Q: What surface does this minibinder cover on its target, a peptidase S24-like protein from Actinomycetes?

A: It covers the exposed edge of a beta strand and the hydrophobic patch beside it, which is bordered by arginines. Every structure here, and every gain, loss or lack of change, is a computed estimate rather than a measurement.

Q: The target sequence is: MSSGDTSGTGRTAGVEALVTPWVVARVAGPSMTPTVRSGDRLLARRVAAGTAVRDGAVVLARFPARPGLLVVKRVRGAVPGGHWVEGDNPFVTDDSRAFGPAVVVGRVVGRLWPRPGRLPCRPA

The starting binder, 63 residues long, is: DEDFKFSEEEGKNLVKLAKNIDGVEEVYLEDGKLYIKLKSGEVYELMYIEVDDNNPIYFRKVR

A model of the two together, with the target as the first chain:
């Protein structure tokens, strides 16, 4: 009953919260370039559904239309239904511009690797 | 195939980041795993996950 379909964030966990309070997220993809590059490892903290997250924060998020996809984006503002999020890379628009508000599931605290530190609160 | 282990470098980096996290007592690397101990006494293993911000389906929606 609970065994097979609860193995991590599989098929049914698209908009679910992170299963643990702290994660290291390895980024695959260019949407946050140059702030975050593919291969970067980010420290993130779980955020309860409905928590307001400040503009400019980098977050882990899901789009209801894409429940199997966990993404890294920057918050542009709180809106009905979640947060409007966009990637820092101007050439990648598969974010709220395509899918509407996102459900924020984690707040990125900073880059763990390769260069440790906070991320800027604004795109360069 | 799931034997990911955090390095000592990542452990040292976590120490640096933790200085900016309220409520953290200490952080440490043990047997390739990273842990955060909170001042509450709770200890959490950091789960390693992947995030993927490309979706080929998005390109197919434009028709």
């Amino acid at each position: 009953m609970s065994s097979g379909d609860t193995s991590g964030t599989g098929r049914t966990a698209g908009v679910e919260a992170l299963v643990t309070p702290w994660v290291v997220a390895r980024v695959a993809g260019p949407s946050m370039t140059p702030t975050v590059r593919s291969g970067d490892r980010l420290l993130a903290r779980r955020v309860a559904a409905g928590t307001a997250v400040r503009d400019g924060a980098v977050v882990l998020a899901r789009f209801p239309a894409r429940p199997g996809l966990l993404v890294v984006k920057r918050v542009r503002g709180a809106v009905p239904g979640g947060h409007w999020v966009e990637g820092d890379n101007p050439f990648v628009t598969d974010d709220s511009r395509a899918f509407g508000p996102a459900v924020v599931v984690g707040r990125v605290v900073g880059r763990l690797w390769p260069r440790p530190g906070r991320l800027p609160c604004r795109p360069a | 195939d799931e034997d990911f282990k955090f390095s000592e470098e990542e452990g040292k980096n976590l120490v640096k980041l933790a200085k900016n996290i309220d409520g953290v007592e200490e952080v440490y690397l043990e047997d390739g795993k990273l842990y955060i101990k909170l001042k509450s006494g709770e200890v959490y293993e950091l789960m390693y996950i992947e995030v993927d911000d490309n979706n080929p389906i998005y390109f197919r929606k434009v028709r």

How do they fit together?

A: Binder residues Met47, Ile49 and Val51 make backbone hydrogen bonds along target Trp22 to Ala28, pairing strand with strand. The binder's first helix lies over target Leu43 and Leu112, and several binder side chains gather around target Trp22. Each mutant is made from the best binder so far, the incumbent, and compared with it.

Q: Binder Leu46, just before the pairing strand, rests against target Trp22, Val24 and Leu43. What does L46Y do?

A: Predicted binding is much weaker, and no reliable bound arrangement emerges. A tyrosine ring with its polar hydroxyl is probably too large for the hydrophobic space that leucine fills.

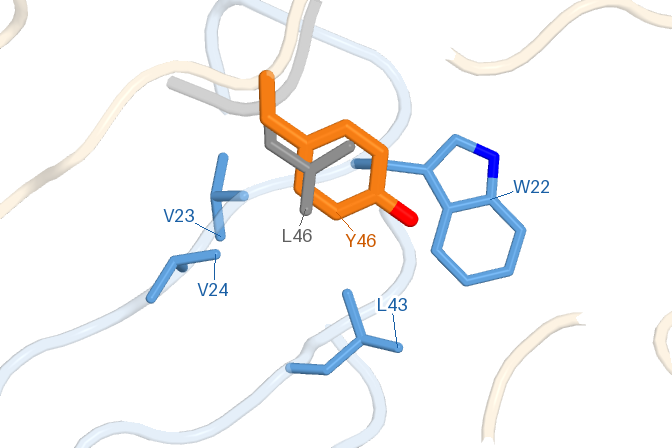
L46Y is shown with the old side chain in gray, the new one in orange, and target Trp22, Val23, Val24 and Leu43 in blue. In every panel, a dashed line is a polar contact in that particular model; the discussion ignores those that don't recur across predictions.

Q: Binder Glu10 forms a salt bridge with target Arg41 and contacts Leu112 and Trp113. Binder Leu34 grazes target Leu112, and binder Tyr44 meets target Pro21 and Trp22. What about E10S, L34N and Y44L together?

A: This mutant scores far below the incumbent and cannot be placed with confidence. The lost charge, a polar residue in a possible core position and the missing aromatic ring could each contribute.

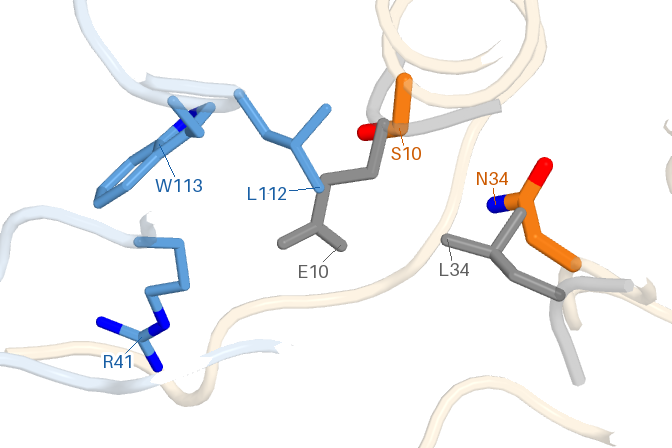
E10S and L34N appear with target Arg41, Leu112 and Trp113.

Q: Glu9, in the binder's first helix, only brushes target Trp113 and Pro114. How does E9T fare?

A: Predicted binding is about the same, so the starting design stays. Threonine still skims target Trp113, and binder Lys16 gains a contact with target Pro116. Position 9 seems too peripheral to matter much.

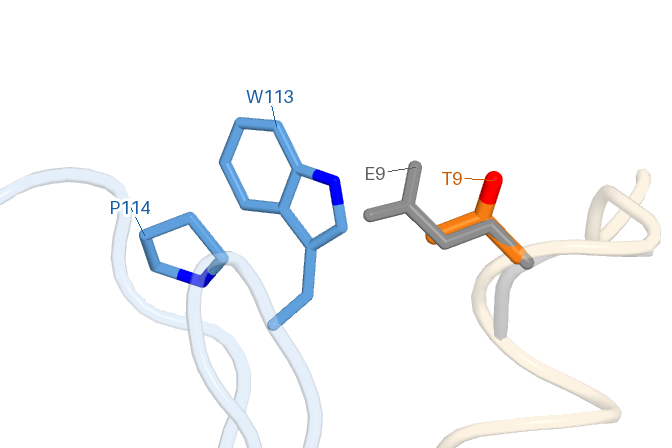
E9T is drawn beside target Trp113 and Pro114.

Q: And E45M, in the binder's third strand, where glutamate hardly reaches target Trp22?

A: It scores level with the incumbent and is not kept. Methionine makes the same marginal contact, so its hydrophobic side chain apparently finds little to cover.

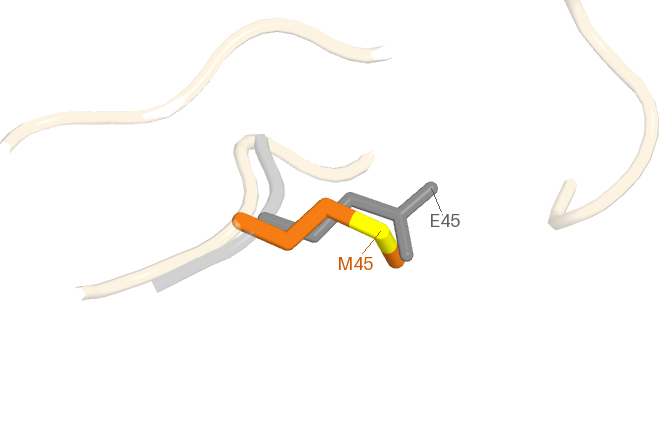
E45M is shown with no target residue near enough to draw.

Q: Binder Met47 touches target Thr20 and pairs with the backbone of Trp22 and Val24. Suppose M47N comes with E10A, at the salt bridge, and L46E, on the hydrophobic patch?

A: The combination is expected to hurt greatly, and it yields no trustworthy complex. Burying a charge at position 46 is a plausible cause, as is losing the salt bridge, but these mutations cannot be separated here.

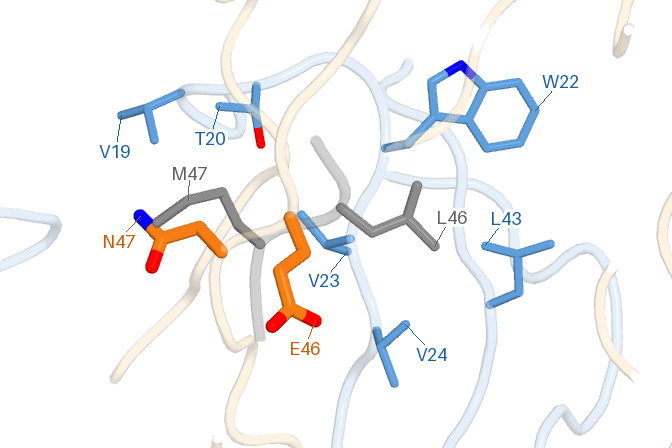
M47N and L46E, laid onto the earlier design's pose, appear with target Thr20, Trp22, Val24 and Leu43.

Q: Binder Asp53, in the loop after the pairing strand, hydrogen bonds to target Ala28 and Ser31, touches Gly29 and Pro30, and forms a salt bridge with Lys73. What happens with D53Y?

A: The modelled interaction gets stronger, and this mutant becomes the incumbent. Tyr53 trades those contacts for a hydrogen bond to the backbone of target Gly68. Meanwhile, binder Asp52 gains hydrogen bonds to target Gly29 and Ser31, and binder Tyr48 reaches target Arg41. The benefit may come from the loop settling differently, with the neighboring aspartate taking over part of the old role.

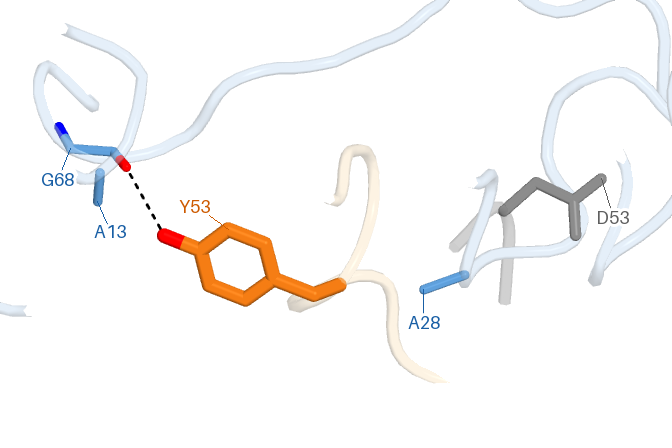
D53Y, with the old binder laid onto the new pose, is shown near target Ala13, Ala28 and Gly68.

Q: Binder Phe4 leans on target Arg41, while binder Leu38 and Ile57 have no consistent target contact. What comes of F4Y, L38F and I57A?

A: Predicted binding is stronger, and all three join D53Y in the incumbent. Tyr4 hydrogen bonds to target Arg41, Phe38 reaches target Trp22 from the second strand, and Ala57 stays out of contact. Binder Glu9 also settles against target Trp113, while Tyr53 loses its bond to target Gly68. The added hydroxyl and the aromatic packing are both reasonable explanations, though neither is isolated.

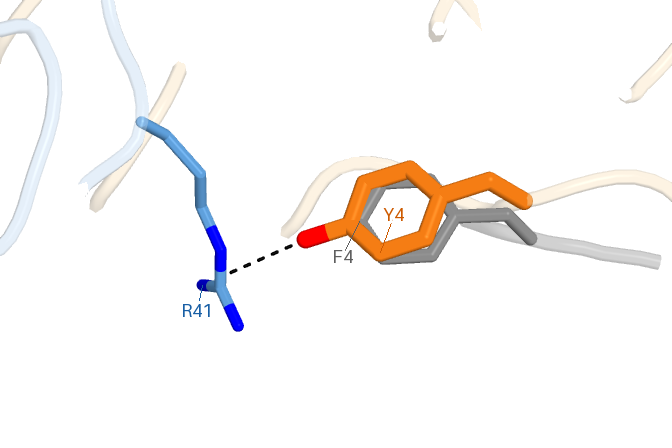
F4Y is drawn with target Arg41.

Q: Leu17, in the binder's first helix, sits against target Leu43, Gly110, Leu112 and Gly117. How does L17R compare?

A: It scores far below the incumbent, with no dependable placement on the target. This largely nonpolar site probably cannot accommodate a long, charged side chain.

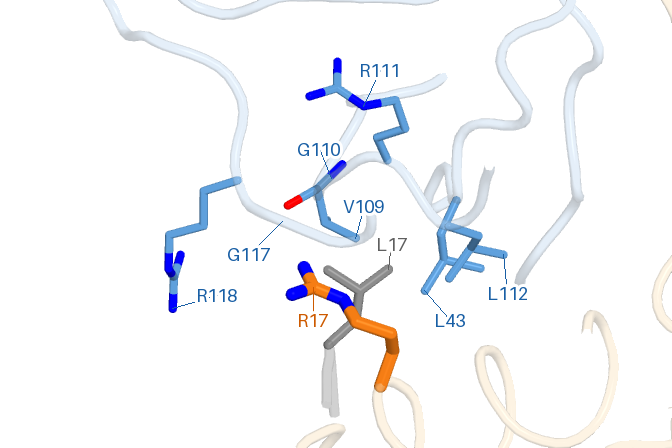
L17R appears among target Leu43, Gly110, Arg111, Leu112, Gly117 and Arg118.

Q: Phe6, in the binder's opening loop, contacts target Val24. Does F6Y change anything?

A: The modelled interaction is essentially unchanged, and phenylalanine stays. Tyrosine meets target Val24 too, which suggests that the ring makes the contact and the hydroxyl adds little.

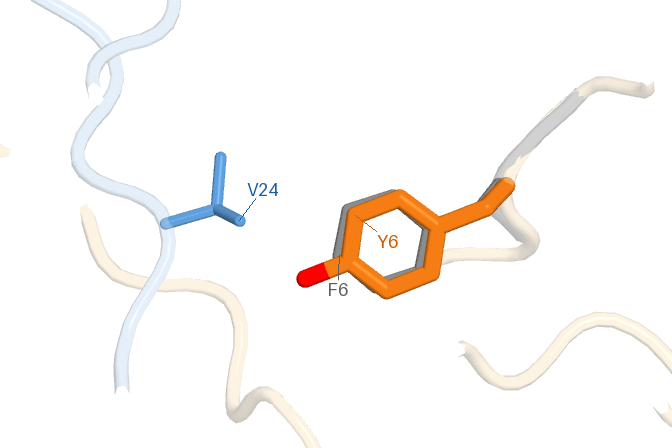
F6Y is shown next to target Val24.

Q: Binder Asn13 hydrogen bonds to the backbone of target Leu112 and touches Pro116. Binder Leu14 covers target Leu43 and Leu112, and binder Ile21 meets target Trp22. What about N13L, L14A and I21R?

A: Predicted binding is far weaker, and the complex is too uncertain to read contacts from. The mutations remove a hydrogen bonding group, shrink a hydrophobic side chain and put a charge by the patch. Any of these might be responsible.

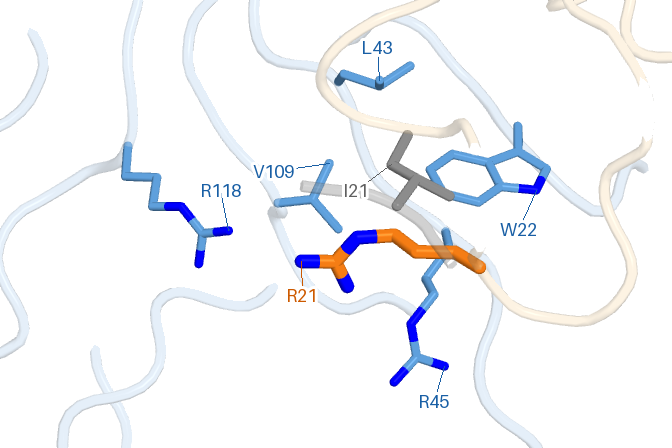
I21R is drawn with target Trp22, Leu43, Arg45, Val109 and Arg118.

Q: Back at binder Leu17, over target Leu43 and Leu112, what does L17S do?

A: The modelled interaction gets much weaker. Serine hydrogen bonds to the backbone of target Leu112 and touches Pro116, but no longer reaches Leu43, Gly110 or Gly117. Binder Glu10 and Asn13 also lose their hold on target Leu112. Together with L17R, this suggests that the site needs nonpolar bulk, which a new hydrogen bond does not replace.

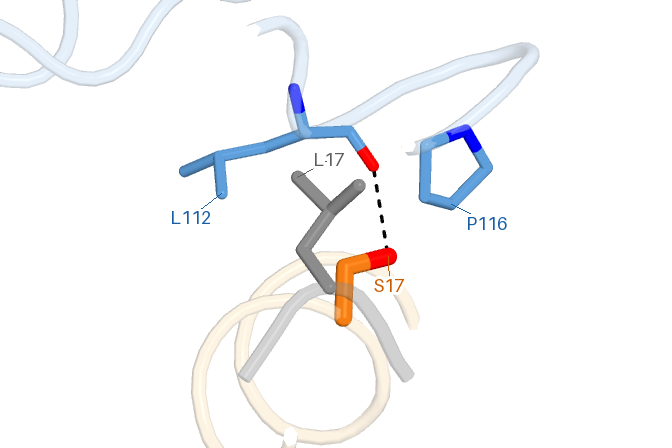
L17S, with the old binder laid onto the new pose, appears beside target Leu112 and Pro116.

Q: In the incumbent, binder Glu9 lies against target Trp113. What is the effect of E9A?

A: It is expected to make little difference and is not carried forward. Alanine keeps that contact. Binder Leu17 adds contacts with target Arg111 and Pro116, and binder Asn54 with target Asp94, while binder Tyr4 loses its bond to target Arg41 and binder Glu10 leaves target Leu112. As with threonine, the charge at position 9 looks dispensable.

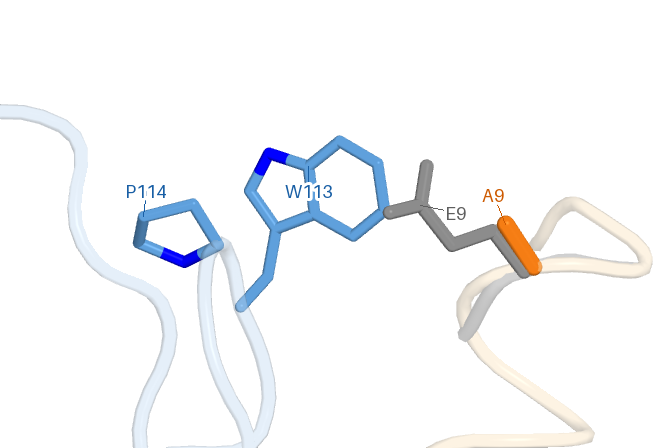
E9A is shown with target Trp113 and Pro114.

Q: What about L46I, where the binder's leucine meets target Trp22, Val24 and Leu43?

A: The two score about equally, so leucine remains. Isoleucine keeps target Trp22 and Val24 and exchanges Leu43 for Val23, while binder Met47 slips off target Thr20. Set against L46Y, this points to a space suited to a medium aliphatic side chain.

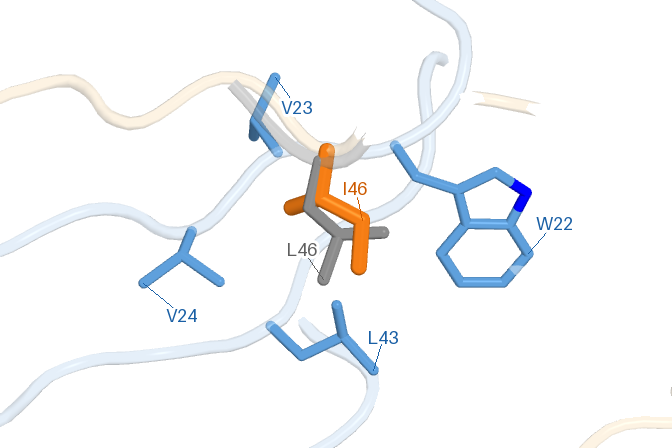
L46I appears among target Trp22, Val23, Val24 and Leu43.

Q: Binder Glu10 pairs with target Arg41 and lies along Leu112 and Trp113. How does E10P fare?

A: It is expected to hurt badly, and no convincing bound structure results. Proline removes the charge and can also distort the helix, so the salt bridge may be only part of the explanation.

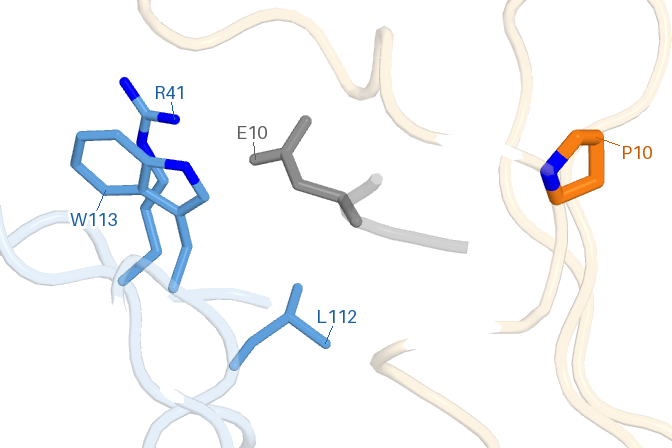
E10P, laid onto the earlier design's pose, is drawn with target Arg41, Leu112 and Trp113.

Q: And N13M, replacing the binder asparagine that bonds to the backbone of target Leu112 and touches Pro116?

A: Predicted binding is much weaker. Methionine contacts target Leu112, Trp113 and Pro116, but the hydrogen bond is gone, and binder Glu10 loses contact with target Leu112. The asparagine amide probably positions the helix in a way that nonpolar packing cannot.

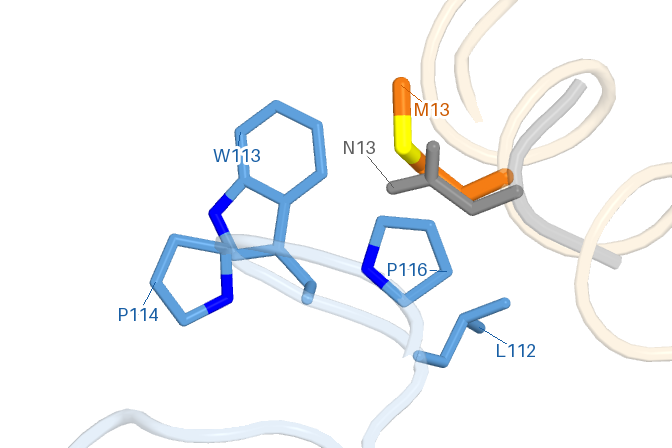
N13M is shown beside target Leu112, Trp113, Pro114 and Pro116.

Q: Asn20, at the end of the binder's first helix, touches target Arg118. What does N20F do?

A: It scores above the incumbent and takes its place. Phe20 contacts the same arginine, so the partners alone do not explain the gain. An aromatic ring may offer a broader face to the arginine, possibly with a cation-pi attraction.

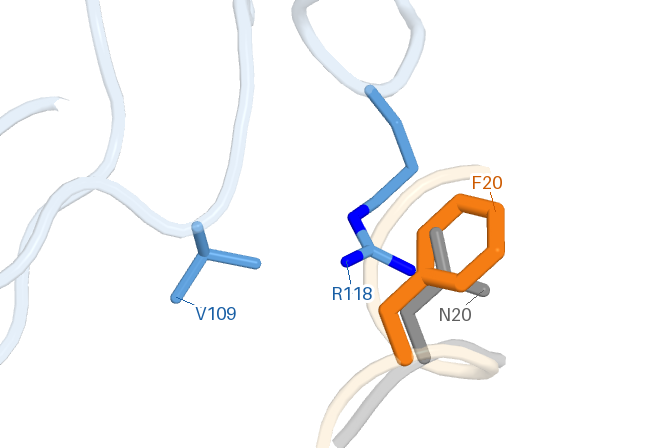
N20F appears with target Val109 and Arg118.

Q: Binder Glu9 touches target Trp113, binder Ile36 meets target Trp22, and binder Tyr48 lies across target Val24 and Arg26. What happens with E9K, I36T and Y48Q?

A: The modelled interaction gets far weaker. Lys9 retains its contact, but Thr36 loses target Trp22. Gln48 keeps target Arg26 and hydrogen bonds to Arg41, yet gives up Val24. Binder Met47 also loses its backbone bond to target Trp22, and binder Glu10 its contact with target Leu112. Since position 9 tolerates other mutations, thinner hydrophobic cover along the strand seems the likelier cause, although lysine could contribute.

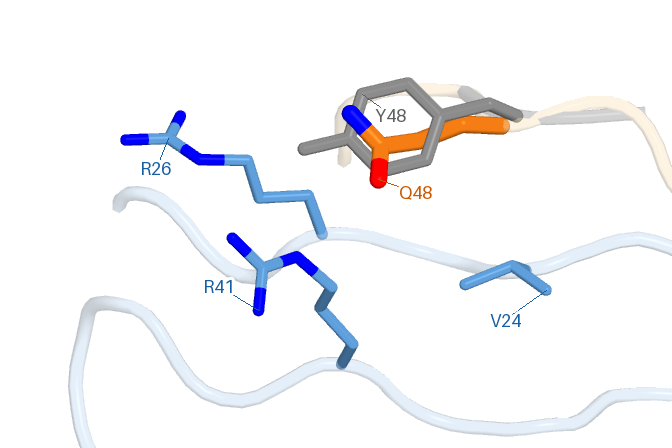
Y48Q is drawn with target Val24, Arg26 and Arg41.

Q: Tyr58, in the binder's second helix, just grazes target Arg66. What about Y58F?

A: Predicted binding holds roughly steady, and tyrosine stays. Phenylalanine makes only a glancing contact with target Leu70, so the hydroxyl appears unimportant at this fringe.

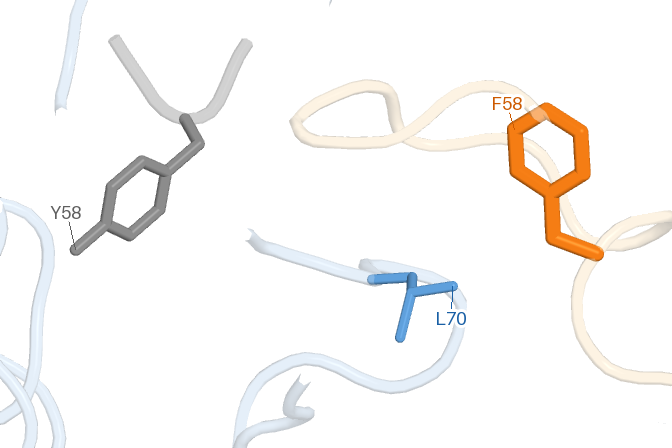
Y58F, with the old binder laid onto the new pose, is shown near target Leu70.

Q: Which design comes out best overall?

A: The one carrying F4Y, N20F, L38F, D53Y and I57A, whose predicted binding is far stronger than the starting design's, with a confidently modelled interface. Its sequence is: DEDYKFSEEEGKNLVKLAKFIDGVEEVYLEDGKLYIKFKSGEVYELMYIEVDYNNPAYFRKVR

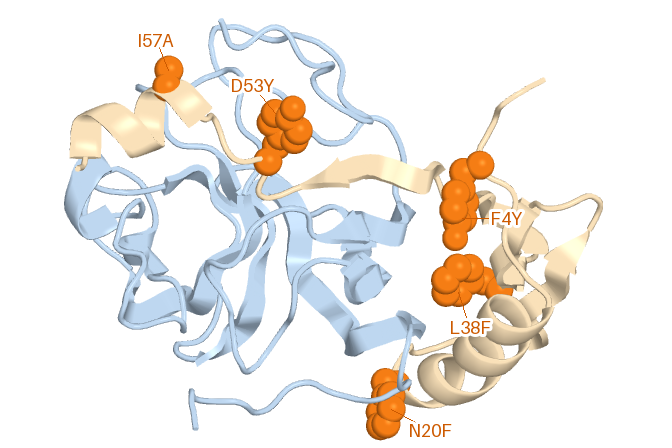
The whole final complex shows the target in pale blue and the binder in pale orange, with side chains that differ from the start as orange spheres.

Q: What does this target want from a binder?

A: The predictions favor a strand that pairs with the target's edge through binder positions 47, 49 and 51, flanked by hydrophobic cover. That means leucine or isoleucine at binder position 46, with Ile21, Ile36, Phe38 and Tyr44 around target Trp22, and binder Tyr48 over target Val24. Support for several of these comes only from contacts and combined mutations.

On the binder helix, they favor leucines at 14 and 17, asparagine at 13 for the backbone of target Leu112, and phenylalanine at 20 against target Arg118. Acidic side chains suit the basic rim: in the best design, binder Glu10, Glu50 and Asp52 pair with target Arg41, Arg26 and Lys73, respectively.

Binder positions 6, 9, 45 and 58 tolerate the single mutations tried. The predictions argue against tyrosine at 46, charged or small polar residues at 17, proline at 10, and trading the hydrogen bond at 13 for hydrophobic bulk.